# Shaping a nanobody against a nuclease domain

Our target comes from a Phage-Barnase-EndoU-ColicinE5/D-RelE like nuclease 3 domain-containing protein of Candidatus Buchananbacteria: MSDEPSEHRLDFLVQNEGIAKGWKVILTNQCLQYHINKYGKNRPELLNNNFIDKDIQEAIENPDYVYPSIKKVFGRIKKRKTIVFYKEKVNRTFILNGKEMKYFVKIVIRRKRGKILDIVTALITPNINEGKLCQPLTKI

Our starting binder is a nanobody of 112 residues: EVQLVESGGGLVQAGGSLRLSCVASGITVEESALAWYRQPPGNERDWVATIYENMLIFADSVKGRFTVSRDNAKNTLYLQMNSLEPEDTATYYCWDHGNNIWGQGTLVTVSS

Folding the sequences together gives this model.
Amino acid sequence: MSDEPSEHRLDFLVQNEGIAKGWKVILTNQCLQYHINKYGKNRPELLNNNFIDKDIQEAIENPDYVYPSIKKVFGRIKKRKTIVFYKEKVNRTFILNGKEMKYFVKIVIRRKRGKILDIVTALITPNINEGKLCQPLTKI
Amino acid sequence: EVQLVESGGGLVQAGGSLRLSCVASGITVEESALAWYRQPPGNERDWVATIYENMLIFADSVKGRFTVSRDNAKNTLYLQMNSLEPEDTATYYCWDHGNNIWGQGTLVTVSS
């Protein structure tokens, strides 16, 4: 079971209004192994049990911001096929280089098939970089 | 060969303070990703705090009440717990992420 890369570990539901409301978001063992846990040896924030079990769930089910995934390519903005969910953990204390930082849980999600989405990656970040380039989505 | 030994647990009244120690051998606390976890009676282990290099992260439940520090000369990690509440009652563990090694734990009991 845990050695099946395509088997999902956890399921979540999109709560945001829009076409995707009620769609399933899956966290696969492959994503956990290759994107979340593989980098977690030197990223201890990614290995605490609050992140996997609680923070990801909250970020998907009750996000503060949702953005299209975008990047600059040769000075132009290019939209990607993924959607990015952000949840700020206002009660989480995050100190980096002696400075208190905002703690955002960032979840990158793509449509897999039908009404199923999967998590491409999840991480903690002090910044919402998509907000520098575009407005958040109000419906999914 | 990696060992973590916690100490400093005990019985304390609500509102009190307690400092836990985690003495390490086989690793250096300065260079290691280390965390404090706690296990309330009859419950699963819960993450409390992480320290790695210049990064400190604390769980929501301990915001503003707990601090973490290192004494590199003694190769020791500390958890300073202030404004203790009965819900903080648990066995506290030090954890080394890199080797996946736990200490034996030290019991903290907070009476109301």

The site includes a helical stretch of the target, P44 to L47, with its flanking loops, and a strand from T93 to L96. The nanobody's CDR2 pairs with that strand through backbone hydrogen bonds and also rests on target P44. CDR1 and CDR3 reach the helix, while framework residues meet the loops around target N49 and R92.

Numbering is sequential along each chain, with no antibody scheme. Both the structures and the shifts in binding are computed predictions, not measurements.

## 1. M55L

We begin in CDR2 with M55L, which is predicted to bind far worse than the starting design. Binder M55 lies against target E45, F94 and L96, and with leucine the nanobody cannot be placed reliably. Both side chains are hydrophobic, so perhaps this spot needs methionine's flexible, unbranched shape. The start remains the running best.

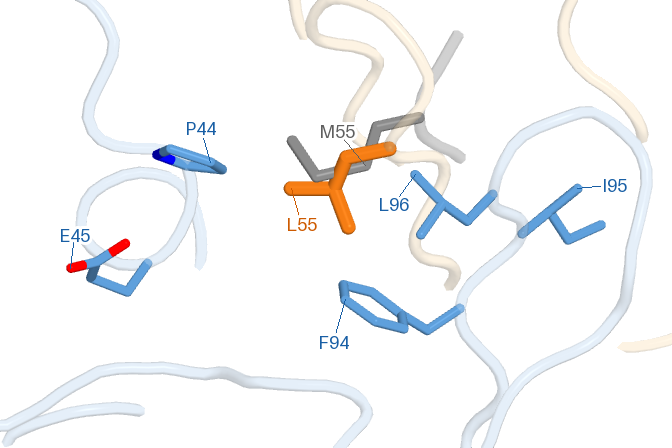
M55L beside target E45, F94 and L96, with the old side chain in gray, the new one in orange and target residues in blue. Here and below, any dashes link polar atoms that lie close in one sampled model; the description keeps to bonds found in a majority of the models.

## 2. I57L

Two positions along, I57L ranks higher and becomes the running best. Isoleucine touches target E45, R92, F94 and Y103. Leucine keeps the aromatic pair and trades the charged pair for P44, plausibly better company for a hydrocarbon side chain.

The interface adjusts elsewhere too. Binder A33 moves from target P44 to L47, where binder A35 joins it. Binder Y37 gains a hydrogen bond to the backbone of target N49, while binder R45 loses its bond to that residue, and binder D60 loses its salt bridge with target R92. The gain may therefore not be purely local.

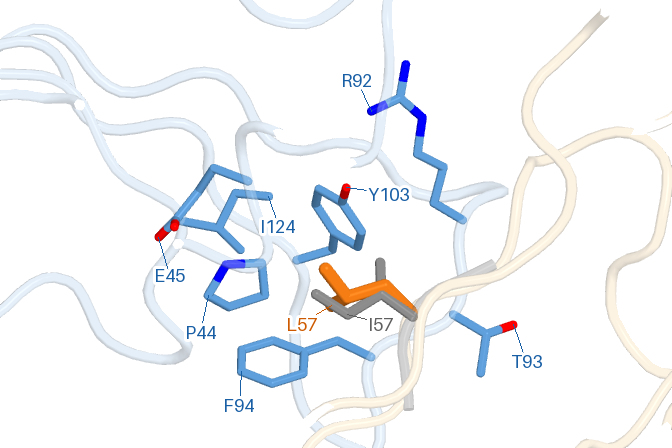
I57L among target P44, E45, R92, F94 and Y103.

## 3. F58T

With F58T, predicted binding is essentially unchanged. Either residue at this CDR2 position lies against target T93 and pairs with its backbone. Threonine's hydroxyl adds a hydrogen bond to T93, and binder R45 and M55 pick up contacts with target N49 and L96, respectively. The ring seems dispensable, but without a gain the running best keeps F58.

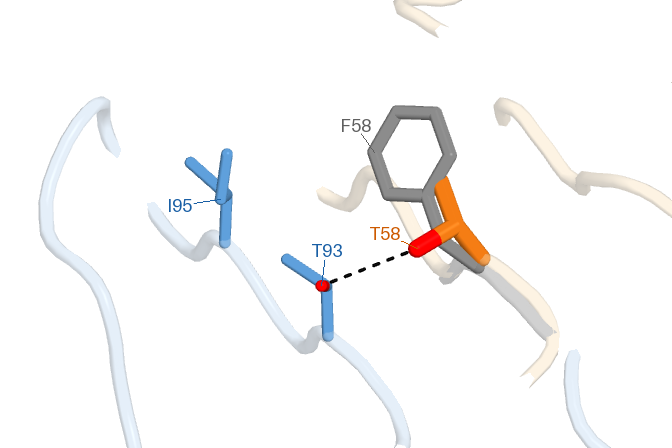
F58T next to target T93 and I95.

## 4. A35Y

In CDR1, A35Y sends computed binding down sharply. The alanine's methyl group sits against target L47, and with tyrosine no dependable complex emerges. A likely reading is that the ring has no room so close to the helix. We keep alanine.

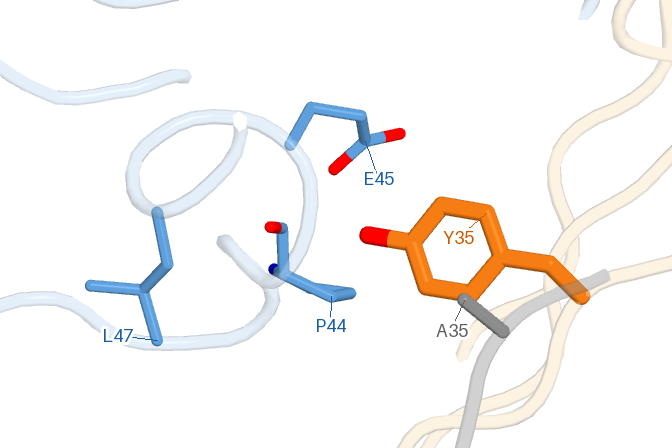
A35Y with target P44, E45 and L47.

## 5. L57Y

L57Y ranks lower than the running best. Tyrosine retains leucine's contacts with target P44, F94 and Y103, and even reaches I124. So touching more of the target is not automatically useful. The rigid ring or its polar hydroxyl may suit this largely hydrophobic patch less well, and leucine stays.

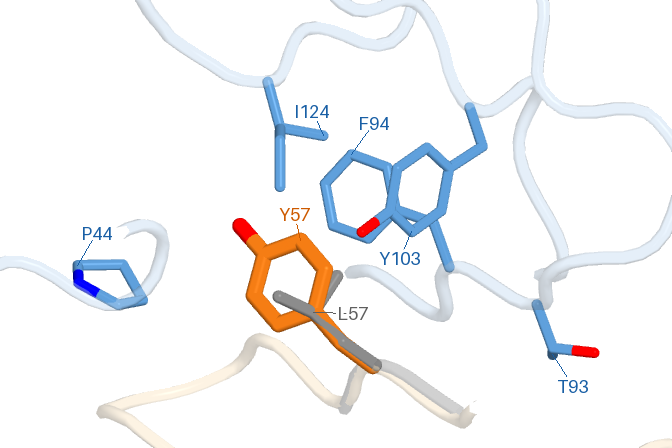
L57Y among target P44, F94, Y103 and I124.

## 6. L56I

Next door, L56I makes no appreciable difference to predicted binding. Isoleucine preserves the backbone hydrogen bond with target I95 but loses leucine's packing against it. That suggests the main chain matters more here than the exact side-chain shape. The substitution is not carried forward.

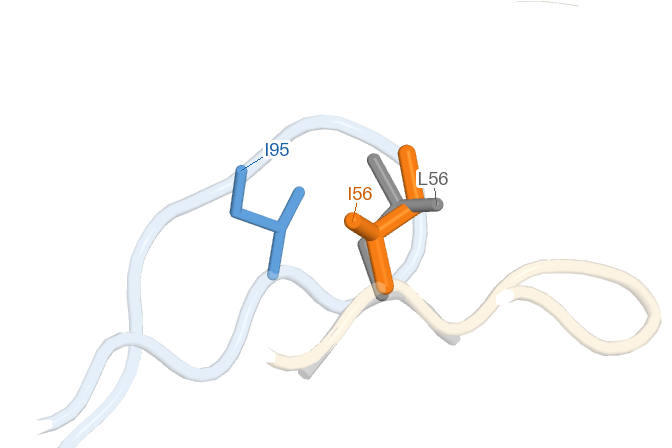
L56I alongside target I95.

## 7. A35T/F58I

The pair A35T/F58I is expected to hurt a great deal. In the running best, binder A35 touches target L47 and binder F58 pairs with target T93; the new design has no trustworthy bound arrangement. Threonine might crowd the helix, or isoleucine might disturb the strand pairing. We cannot separate the two, and neither is kept.

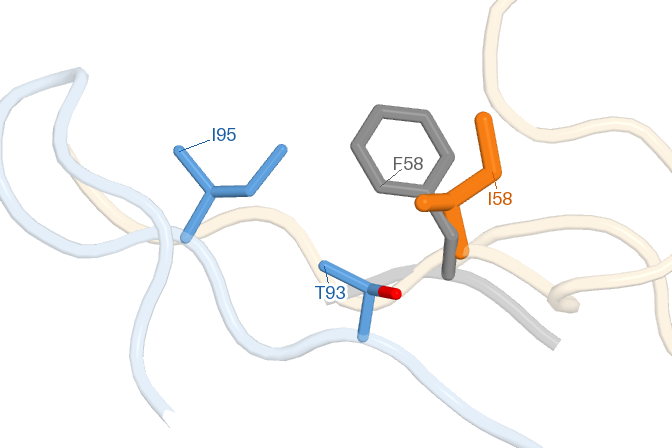
F58I near target T93 and I95.

## 8. L34Q

Predicted binding is greatly reduced by L34Q. This CDR1 leucine only grazes target L47, yet with glutamine the nanobody's placement becomes uncertain. Such a faint contact hardly explains the result. Possibly the leucine supports the nanobody's own hydrophobic core, where an amide would fit poorly. We retain L34.

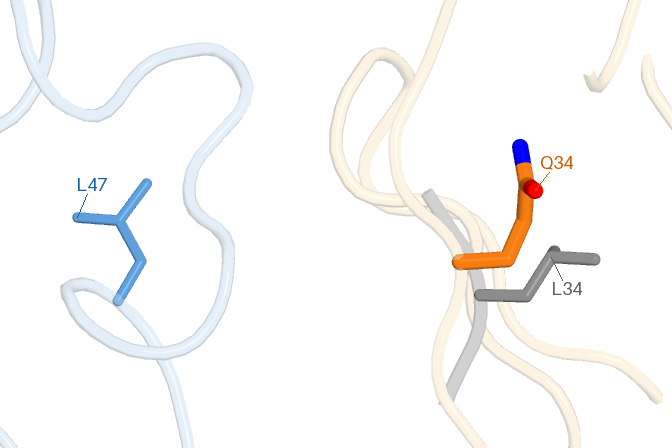
L34Q with target L47.

## 9. A35V

A35V also ranks far lower. Where alanine fits against target L47, valine leaves us without a credible complex. Valine is nonpolar and only modestly larger, so alongside tyrosine, and the threonine tried in a pair, it points to a tight size limit. Alanine stays.

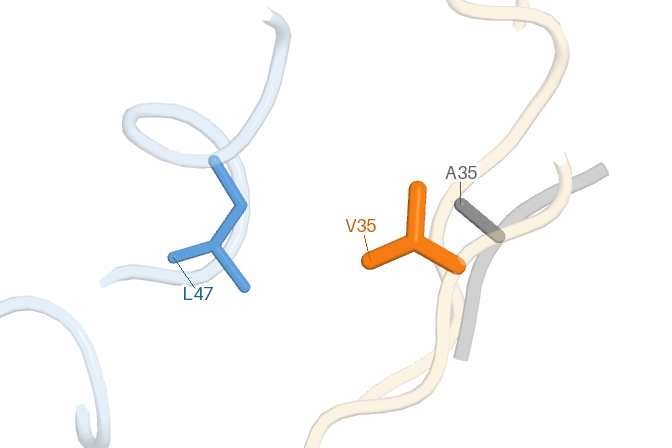
A35V beside target L47.

## 10. T50D/G98N

Combining CDR2 and CDR3 substitutions, T50D/G98N is predicted to bind much worse. Aspartate at binder position 50 touches target P44 and L47, just as threonine does. Binder G98 only brushes target N42, whereas asparagine hydrogen-bonds to it and leans on target K41.

A charge pressed against nonpolar side chains could cost more than those contacts repay, though losing glycine's flexibility could matter too. Neither substitution is tested alone, and both are dropped.

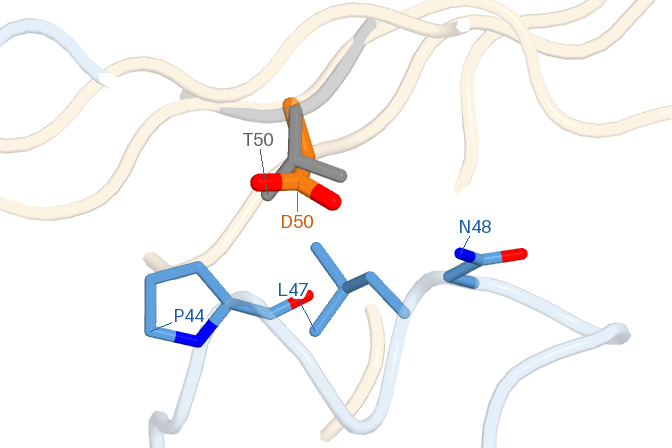
T50D with target P44, L47 and N48.

## 11. N100K

Computed binding goes up with N100K, which joins I57L in the running best. Neither asparagine nor lysine at this CDR3 position makes a lasting contact with the target. Elsewhere, binder R45 regains its backbone hydrogen bond to target N49, and binder W95 comes away from target L47. The effect may be indirect, and the contacts offer no clear explanation.

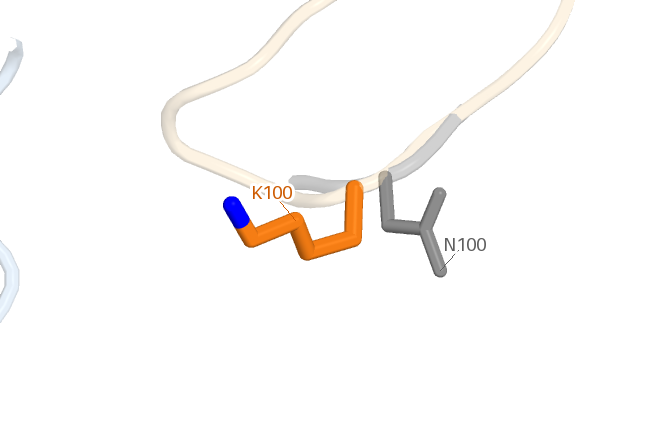
N100K, with no target residue near enough to draw.

## 12. L57F

Back in CDR2, L57F brings a steep fall in computed binding. Leucine nestles among target P44, F94 and Y103, while phenylalanine yields no convincing placement. Both aromatic replacements now trail leucine, so tyrosine's hydroxyl cannot be the whole story, and ring bulk is the likelier shared problem. Why phenylalanine fares worse is unclear. We keep L57.

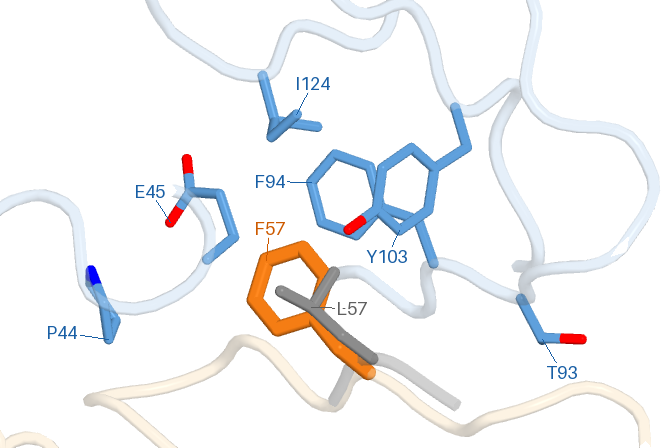
L57F among target P44, F94, Y103 and I124.

## 13. Y52R

Y52R ranks far below the running best. This CDR2 tyrosine currently rests on target N42. Arginine hydrogen-bonds to that residue's backbone and forms a salt bridge with target E45, but also presses against the like-charged target R43.

Contacts around the helix rearrange as well. Binder A33 and A35 leave target L47, binder A35 and Y37 shift to target P44, and binder W47 meets target E45. Repulsion and this displacement may outweigh the salt bridge, and the substitution is set aside.

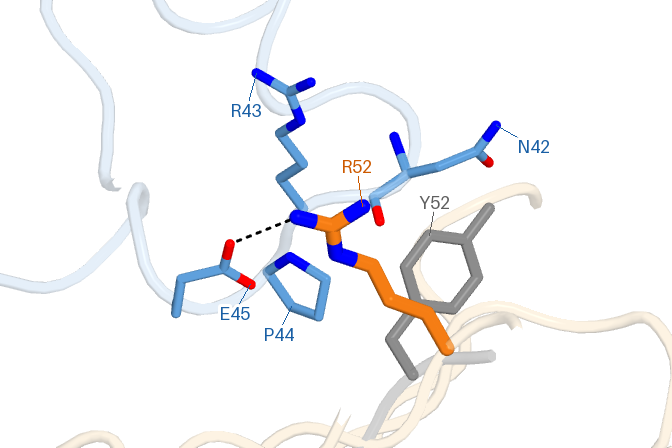
Y52R with target N42, R43, P44 and E45.

## 14. A33V

In CDR1, A33V is expected to hurt severely. Valine touches the same target residues as alanine, N42 and L47, so the visible differences lie elsewhere. Binder Y37 loses its hydrogen bond and packing with target N49. Binder W47 leaves target R92 and gains contacts with L47 and N49, while binder W95 returns to target L47. The extra bulk may nudge the whole binding face, and we stay with alanine.

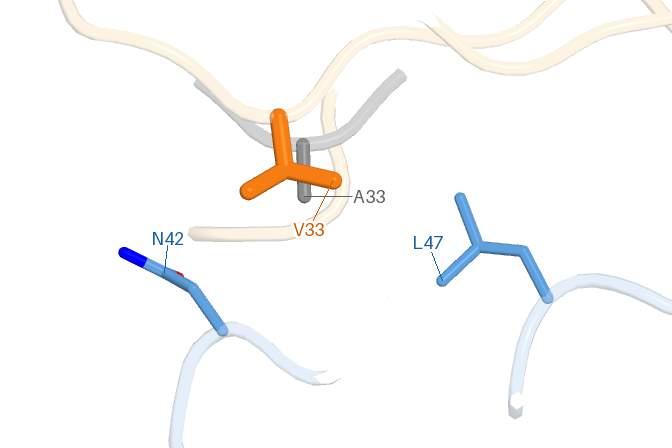
A33V beside target N42 and L47.

## 15. A33Q

At the same position, A33Q is predicted to bind far worse. Alanine's fit against target N42 and L47 gives way to a complex too uncertain to interpret. Since both a branched nonpolar residue and a longer polar one do badly, size looks like the constraint. A33 remains.

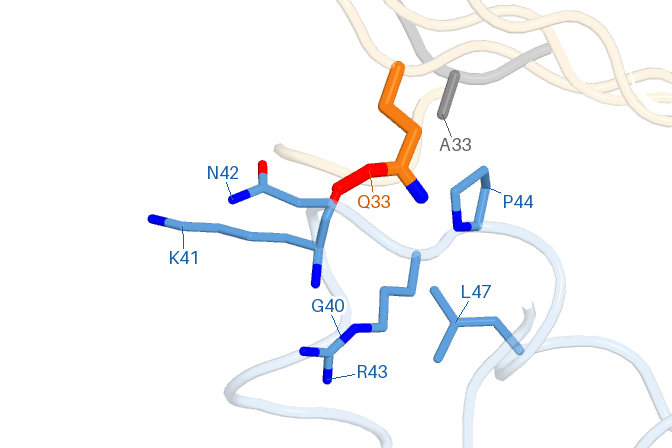
A33Q with target G40 through P44, and L47.

## 16. Y52Q/F58T

Predicted binding is improved by Y52Q/F58T, and both substitutions enter the running best. Glutamine keeps tyrosine's contact with target N42, offering a polar group without arginine's charge. Threonine again preserves the backbone pairing with target T93 and adds a hydrogen bond.

Elsewhere, binder D46 hydrogen-bonds to target N50, binder L57 reaches target I124, and binder M55 meets target N42 as binder A33 leaves it. F58T alone makes little difference in design 3, which hints at a role for glutamine. But that design lacks N100K, and Y52Q is never tried alone, so the credit belongs to the pair.

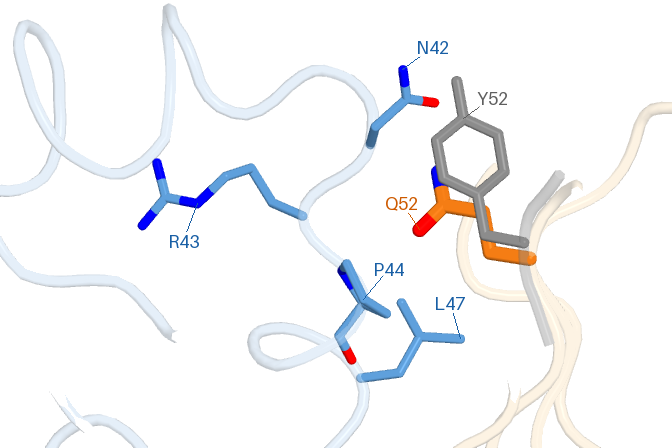
Y52Q near target N42, R43, P44 and L47.

## What this target wants

The overall best design carries Y52Q/I57L/F58T/N100K. It has a confidently modelled interface and is predicted to bind far better than the start.

Here is its sequence: EVQLVESGGGLVQAGGSLRLSCVASGITVEESALAWYRQPPGNERDWVATIQENMLLTADSVKGRFTVSRDNAKNTLYLQMNSLEPEDTATYYCWDHGNKIWGQGTLVTVSS

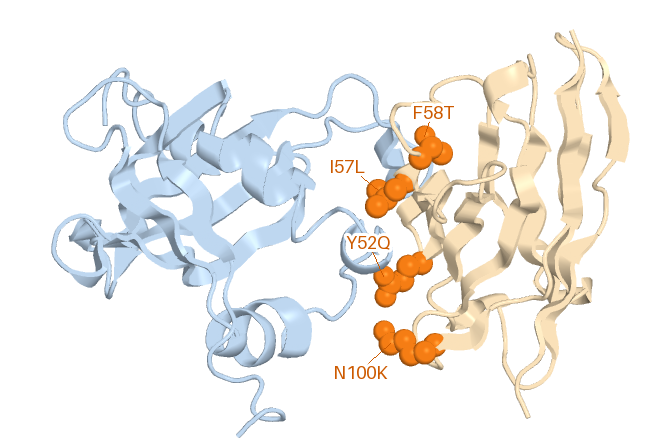
The whole final complex, with the target in pale blue, the binder in pale orange and the side chains of Y52Q/I57L/F58T/N100K as orange spheres.

The predictions favor a CDR2 that runs along the target's strand, with binder positions 54, 56 and 58 making backbone hydrogen bonds to target N97, I95 and T93. Their side chains have some latitude where tested: leucine or isoleucine at 56, and phenylalanine or threonine at 58. The intervening positions, facing target P44 and F94, are choosier. Methionine is favored over leucine at 55, and leucine over isoleucine or an aromatic ring at 57.

Against target L47, the predictions favor small alanines at binder positions 33 and 35, with L34 left between them. Binder T50 and a neutral glutamine at 52, the latter paired with T58, suit the helix and its neighboring loop. Framework residues Y37, R45, D46, W47, D60 and K63 contact the loops around target N49 and R92, and lysine is favored at binder position 100 for no evident reason.

What the predictions discourage is extra bulk at binder positions 33, 35 and 57, arginine beside target R43, and possibly a negative charge against target P44 and L47. Here a close fit appears to be worth more than an added contact.